# Designing a minibinder for a GST C-terminal domain-containing protein

Target, from Paracoccaceae: MDARINFVLTELEAPLWMAARHSFVLPEDRRHPEIKPWLKDDFRDAGQRFTRLLDGAQFLAGDTFTIADIVAGHTIGWSIVAKFDPSDELKAYLRNLSDRPAWQRARAD

Starting minibinder, 64 residues: SEEDVKAALRIMRRMLETASNPKARKKIEERAKRAVKALNEHDNPDEALEEVLKVFNEFHKEFA

Predicted complex (target, then binder):
């Protein structure tokens, strides 16, 4: 189970970090901003796999909130800020997490 | 699980290494120390959620 969740999270996060590398992390002469549309496609594909892994459950481990959901929630939240346009299913998953008081306290910080 | 904790730690470490502003790096580092403590102190996942998200939010403010 952990390996399956970690694989999906890796696939979901990797396009975001690669986009960041080519936007502001790499020296300007090493940036290839032309790959960003492909990274958005990769994120969309990984998001479909995430949704299938979730399989309608409230949390990645089923009905129990775990650290995996913290990583996933952050990743999906990041995709919104980065304008990767996550699916409605990803946004619904994130909304469920963002309704938690701990999330709201962190955001207010 | 232990693998999930390692994933959170890896991401926070990468954020520290990417932050170029010394003041931002210090803030992220201080928040990361609190997040590691919460992750290790068994186990209010909501306390870990709050502290890990504070690290991520601080990084987000700094990278544009």
């Amino acid at each position: 189970m952990d390996a399956r969740i970690n694989f999906v999270l890796t696939e979901l996060e990797a396009p975001l970090w690669m986009a960041a590398r080519h936007s502001f992390v790499l020296p300007e002469d090493r940036r290839h901003p032309e790959i960003k549309p492909w990274l958005k496609d990769d994120f969309r594909d990984a998001g479909q796999r995430f949704t299938r892994l979730l399989d309608g459950a409230q949390f990645l481990a089923g009905d129990t909130f775990t650290i995996a959901d913290i990583v996933a929630g952050h990743t999906i939240g990041w995709s919104i800020v980065a304008k990767f346009d996550p699916s409605d299913e990803l946004k619904a998953y994130l909304r469920n997490l963002s309704d938690r008081p701990a999330w709201q306290r962190a955001r207010a910080d | 699980s232990e693998e999930d904790v390692k994933a959170a730690l890896r991401i926070m470490r990468r954020m520290l290494e990417t932050a170029s502003n010394p003041k931002a790096r210090k803030k992220i580092e201080e928040r990361a120390k609190r997040a590691v403590k919460a992750l290790n102190e068994h186990d209010n996942p909501d306390e870990a959620l709050e502290e890990v998200l504070k690290v991520f939010n601080e990084f987000h403010k700094e990278f544009a």

The site is mostly helical. It includes a nonpolar stretch (target F65, I67, I70), aromatic residues (target W17, F24, H74, W78, W103) and charges (target D2, E13, R100, R105, D109). The binder faces it mainly with helices 1 and 3.

Structures and binding effects here are model predictions, and experiments might disagree. Every edit is to the binder, and each variant is built from, and compared with, the best design so far.

## 1. V5I and F56Y

What happens with V5I in helix 1 and F56Y in helix 3?

Result: The modelled interaction gets weaker, and both edits are dropped. Binder V5 grazes target I67, and binder F56 rests against target H74. Each grows only a little, but the variant cannot be placed reliably, so the cause is unclear.

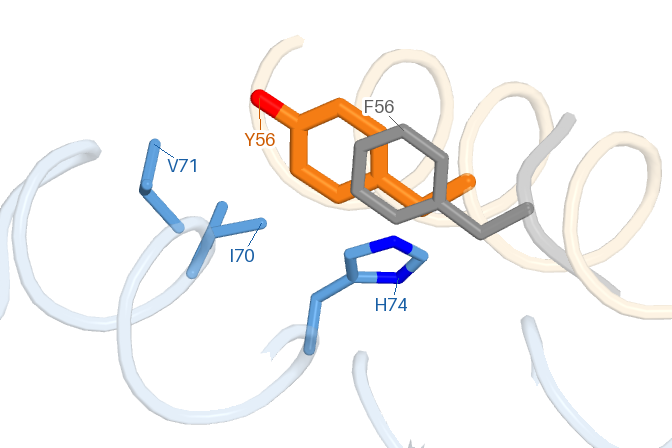
F56Y near target I70, V71 and H74, with the old side chain gray, the new one orange and target residues blue. These views use one predicted model apiece and draw its polar contacts as dashes; the discussion ignores those that don't recur across predictions.

## 2. E3A

How does E3A, early in helix 1, fare?

Result: The modelled interaction gets stronger, and E3A is kept. Both side chains touch target D2, but alanine is uncharged. The likely benefit is less repulsion between neighboring acids.

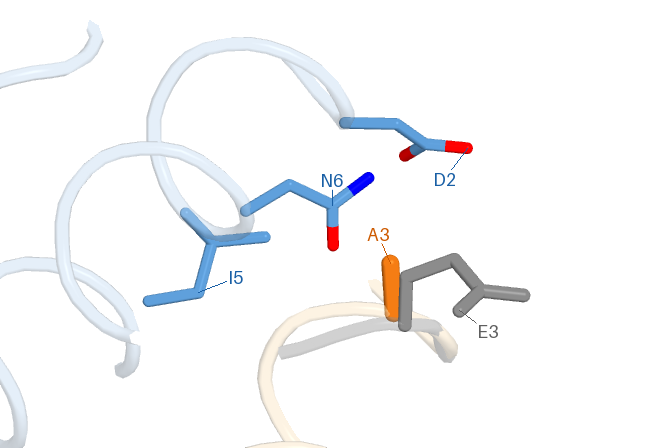
E3A near target D2, I5 and N6.

## 3. P45F

What does P45F do at the start of helix 3?

Result: It weakens the modelled interaction and is discarded. Proline touches target F65, while phenylalanine also reaches T66, I67 and I70. Meanwhile, helix 1 loses contact with target D2 and A68, so the bulky ring may shift how the binder sits.

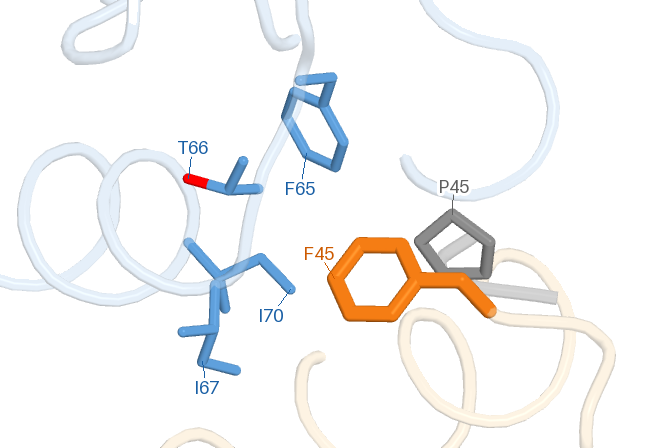
P45F near target F65, T66, I67 and I70.

## 4. N57F and F63Y

What about N57F in helix 3 with F63Y in the tail?

Result: The modelled interaction strengthens, and both carry forward. Position 57 trades a hydrogen bond to the backbone of target A106 for packing against W103, A106 and R107. Binder Y63 keeps target F24 and also meets W78, V81 and A82. Aromatic rings plausibly suit these largely nonpolar surfaces, though neither edit can be credited alone.

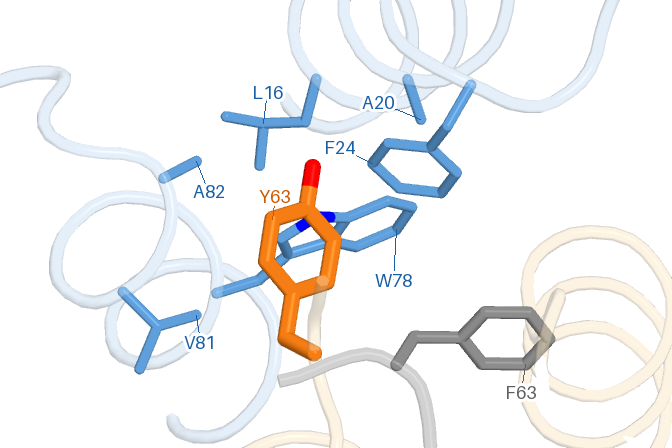
F63Y near target F24, W78, V81 and A82.

## 5. R14V and K54Y

How do R14V in helix 1 and K54Y in helix 3 fare?

Result: The modelled interaction gets much weaker, so neither stays. Binder R14 forms a salt bridge with target E13 and lies against W17 and W78, while binder K54 touches target A106 and D109. The variant has no reliable placement, but removing positive charges beside target acids is a plausible cause.

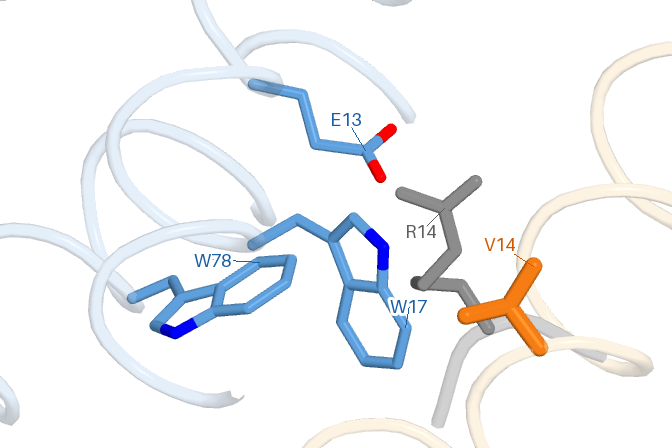
R14V near target E13, W17 and W78.

## 6. L49Y, F59W and E62N

What follows from L49Y, F59W and E62N, all in helix 3?

Result: A stronger modelled interaction, and all three are kept. Binder Y49 retains leucine's contacts with target F65, I67 and I70 and adds T66. Binder W59 meets target H74 and W78, as phenylalanine does, and position 62 has no lasting contact either way. Larger rings may cover the surface better, but the contributions cannot be separated.

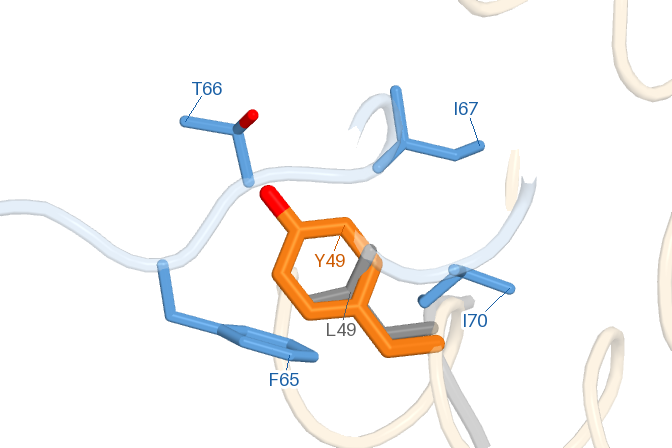
L49Y near target F65, T66, I67 and I70.

## 7. P45V

What does P45V do at the start of helix 3?

Result: The modelled interaction is about unchanged, and proline stays. Valine touches target F65 and T66, where proline now has no steady contact. However, binder Y49 loses target T66 and I67, so the changes may cancel.

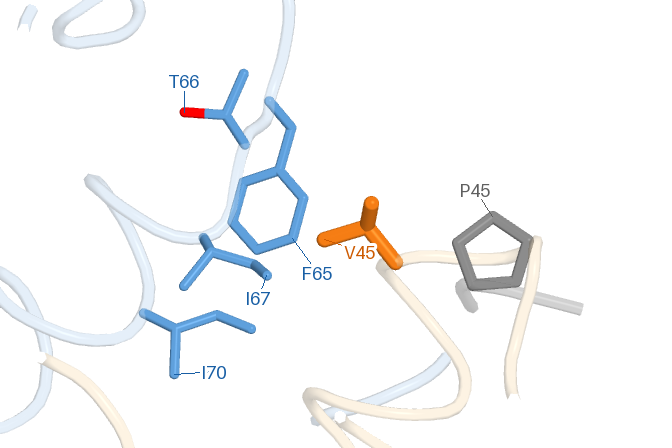
P45V near target F65, T66, I67 and I70.

## 8. H60Y

How does H60Y, late in helix 3, fare?

Result: The modelled interaction weakens sharply, and histidine stays. Both residues hydrogen-bond to target H74, including its backbone. Tyrosine exchanges contact with target G77 for W78 and V81, and binder M15 loses target H74. These shifts do not clearly explain so large a loss.

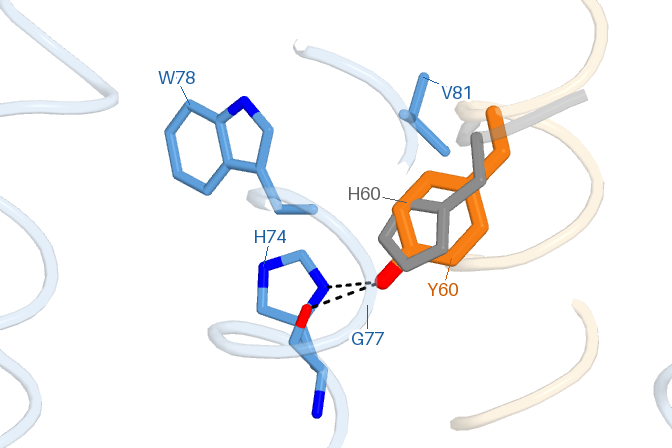
H60Y near target H74, G77, W78 and V81.

## 9. T18I

What happens with T18I at the end of helix 1?

Result: The modelled interaction is much weaker, and the edit is dropped. Threonine touches target W17, while isoleucine also reaches A20 and W78. Elsewhere, binder A8 loses target I67 and binder E50 loses packing against target R105. The larger side chain may disturb the overall fit.

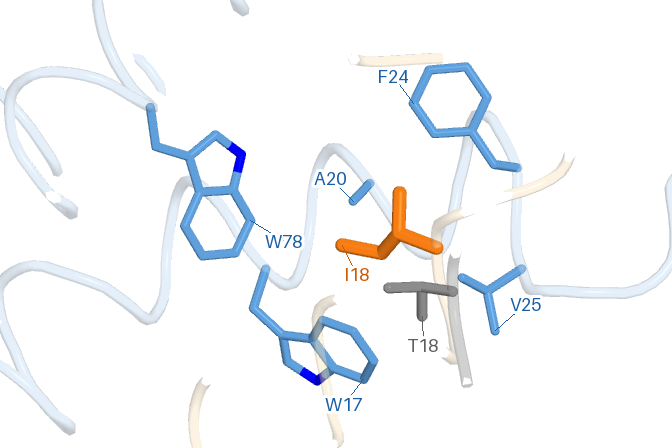
T18I near target W17, A20 and W78.

## 10. D4E, R14I and K54H

What about D4E and R14I in helix 1, with K54H in helix 3?

Result: Together they weaken the modelled interaction, and none is kept. Binder E4 adds contacts with target I5 and I67 and a hydrogen bond to T66. Binder H54 keeps lysine's neighbors but is mostly uncharged. Binder I14 still touches target W17 but cannot bridge to E13. Lost charge may again matter, even though binder R10 picks up a salt bridge to that glutamate.

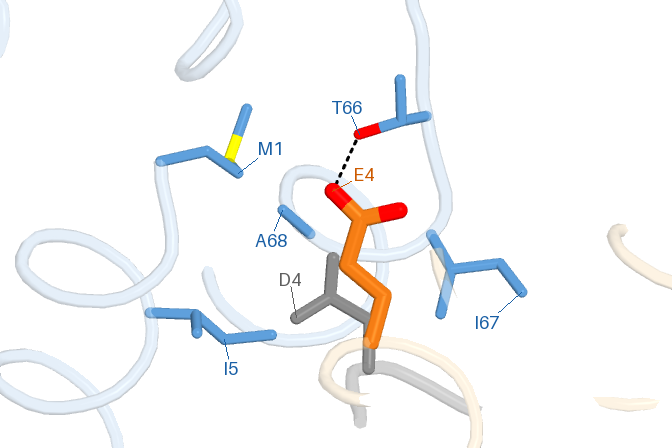
D4E near target I5, T66, I67 and A68.

## 11. E2R, V5R and H60Y

How do E2R and V5R in helix 1 combine with H60Y?

Result: The modelled interaction gets weaker, and all are discarded. Neither arginine holds a target contact, and binder V5's light touch on target I67 disappears. Binder Y60 preserves the hydrogen bonds to target H74 and adds V81. The contacts single out no cause.

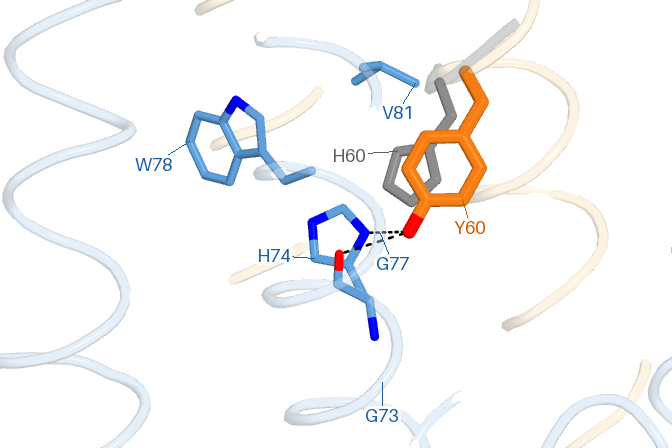
H60Y near target H74, G77 and V81.

## 12. A8D and K61N

What follows from A8D in helix 1 and K61N in helix 3?

Result: A far weaker modelled interaction, so neither stays. Like alanine, aspartate sits against target I67, where a charge probably pays a price for shedding water. Position 61 also loses its faint contact with target D109, so it may share the blame.

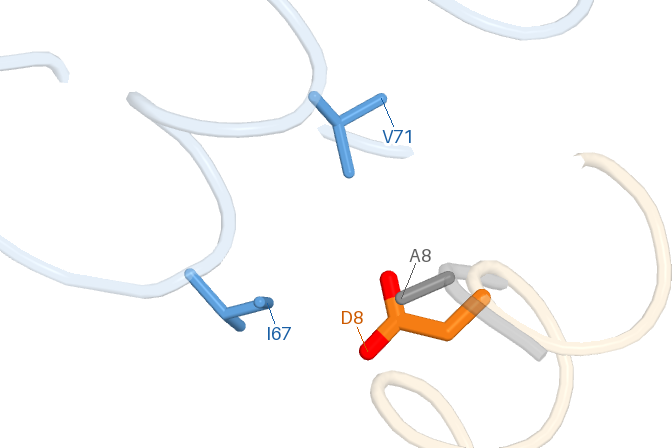
A8D near target I67 and V71.

## 13. I11K, Y49F and E50K

What happens with I11K in helix 1, plus Y49F and E50K in helix 3?

Result: The modelled interaction gets much weaker, and none carries forward. No dependable complex emerges, so only the old contacts offer clues. I11K puts a charge where isoleucine meets target V71 and H74. E50K reverses the charge that pairs with target R105. Y49F removes a hydroxyl from the ring beside target F65 and I70. The charge changes seem the likelier causes.

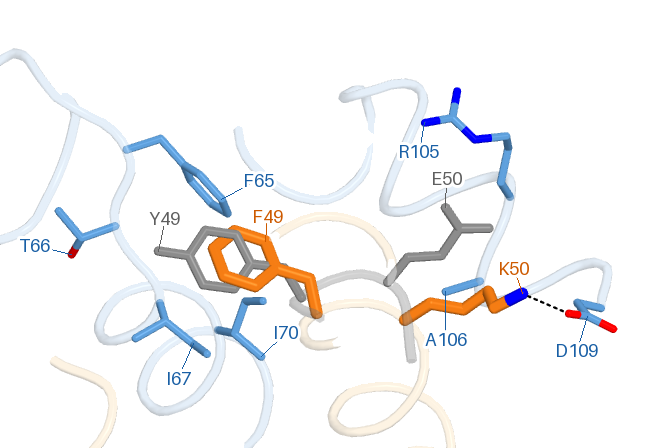
Y49F and E50K near target F65, I70, R105 and A106.

## 14. A48I

What does A48I do in helix 3?

Result: It strengthens the modelled interaction and is kept. Alanine has no lasting contact, whereas isoleucine reaches target I67 and I70. Although binder A8 and Y49 lose target I67, the branched, nonpolar side chain probably fills this hydrophobic patch better.

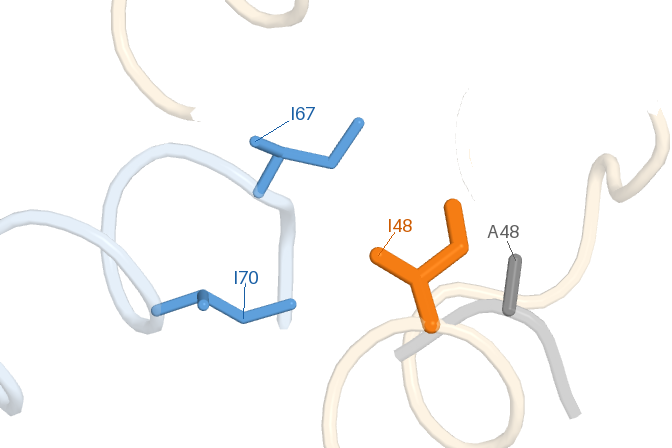
A48I near target I67 and I70.

## 15. E2R, T18S and V52M

How do E2R and T18S in helix 1 fare with V52M in helix 3?

Result: The modelled interaction weakens, and all are dropped. Position 2 remains out of contact. Serine keeps target W17 but exchanges F24 for V25, and methionine touches target I70 as valine does. Threonine's methyl group or valine's compact shape may matter, but neither is tested alone here.

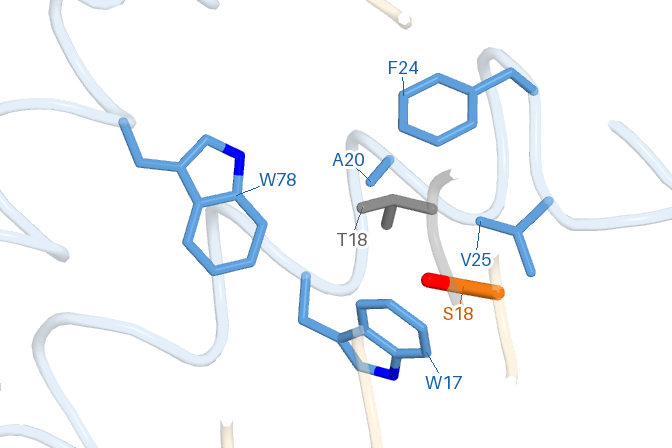
T18S near target W17, F24 and V25.

## 16. P45V and H60Y

What about pairing P45V and H60Y, at opposite ends of helix 3?

Result: The modelled interaction holds roughly steady, and neither is adopted. Valine matches proline's contacts with target F65 and T66. Binder H60 now touches only target V81, and tyrosine adds G77 and hydrogen bonds to H74. Losses between binder R10 and target L9 may offset that.

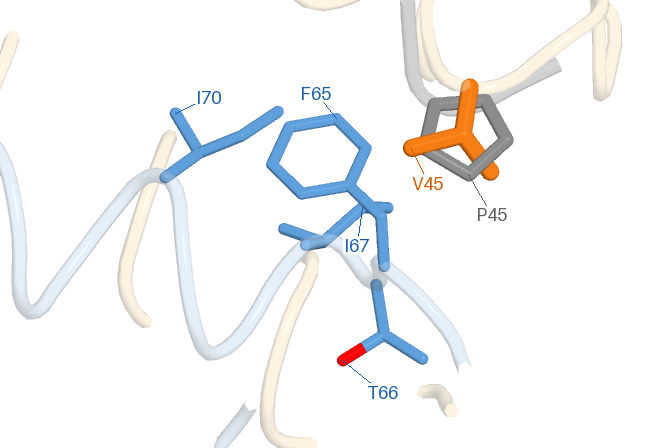
P45V near target F65, T66, I67 and I70.

## 17. A19T, E30R and H60Y

What happens when H60Y joins A19T in a loop and E30R in helix 2?

Result: The modelled interaction barely changes, and the best design so far stands. Positions 19 and 30 stay off the interface, while binder Y60 again hydrogen-bonds to target H74. Its effect seems to depend on the surrounding sequence, but no variant containing it improves the prediction.

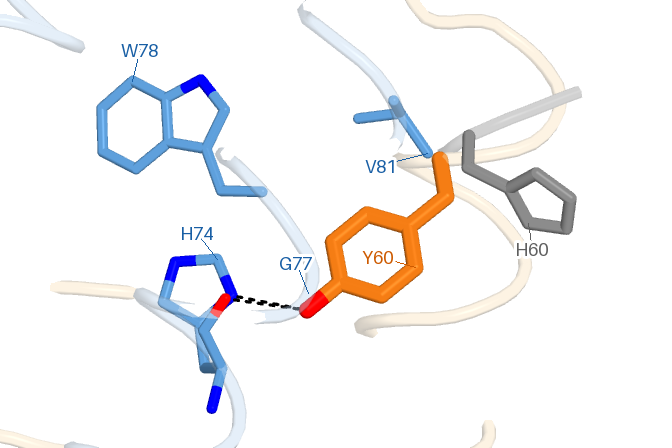
H60Y near target H74, G77 and V81.

## 18. R34K

How does R34K in helix 2 fare?

Result: The modelled interaction stays about the same, and arginine remains. Neither side chain holds a target contact, and the positive charge is preserved.

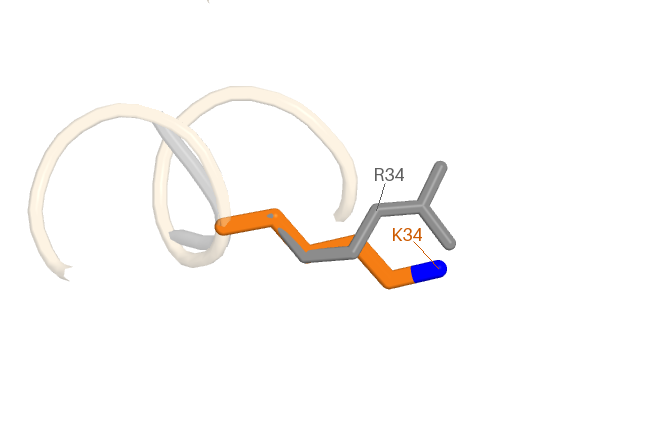
R34K, with no target residue close enough to be drawn.

## The best design and what the target favors

The best design overall is variant 14: SEADVKAALRIMRRMLETASNPKARKKIEERAKRAVKALNEHDNPDEIYEEVLKVFFEWHKNYA

It carries E3A, A48I, L49Y, N57F, F59W, E62N and F63Y. Its modelled interaction is much stronger than the starting design's, and its interface is predicted with confidence.

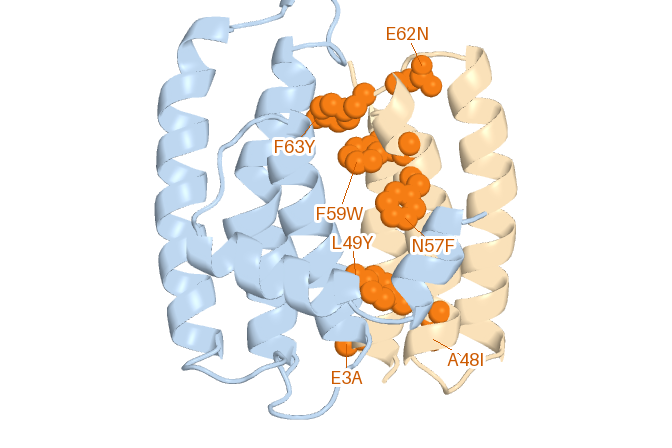
The final complex, with the target pale blue, the binder pale orange and side chains that differ from the start as orange spheres.

The predictions favor nonpolar and aromatic coverage along helix 3 and the tail. Binder I48 and V52 cover target I70, and binder Y49 now lies among target F65, I70, L97 and W103. Binder L53 and F57 meet target W103 and A106, binder F56 meets target H74, and binder W59 and Y63 meet target W78. Of the added residues here, only I48 is tested alone.

Around that core, the predictions favor complementary charges: binder R10 and R14 with target E13, binder R31 and K54 near target D109, and binder D46 and E50 with target R100 and R105. Beside target D2, position 3 does better as alanine than as glutamate.

In helix 1, they favor a small, uncharged residue at 8, a nonpolar one at 11 and threonine at 18, though the evidence at 8 and 11 comes from combined edits. They argue against removing or reversing paired charges, placing charges against target I67 or V71, and adding bulk such as isoleucine at 18, phenylalanine at 45 or tyrosine at 60, even when it brings more contact.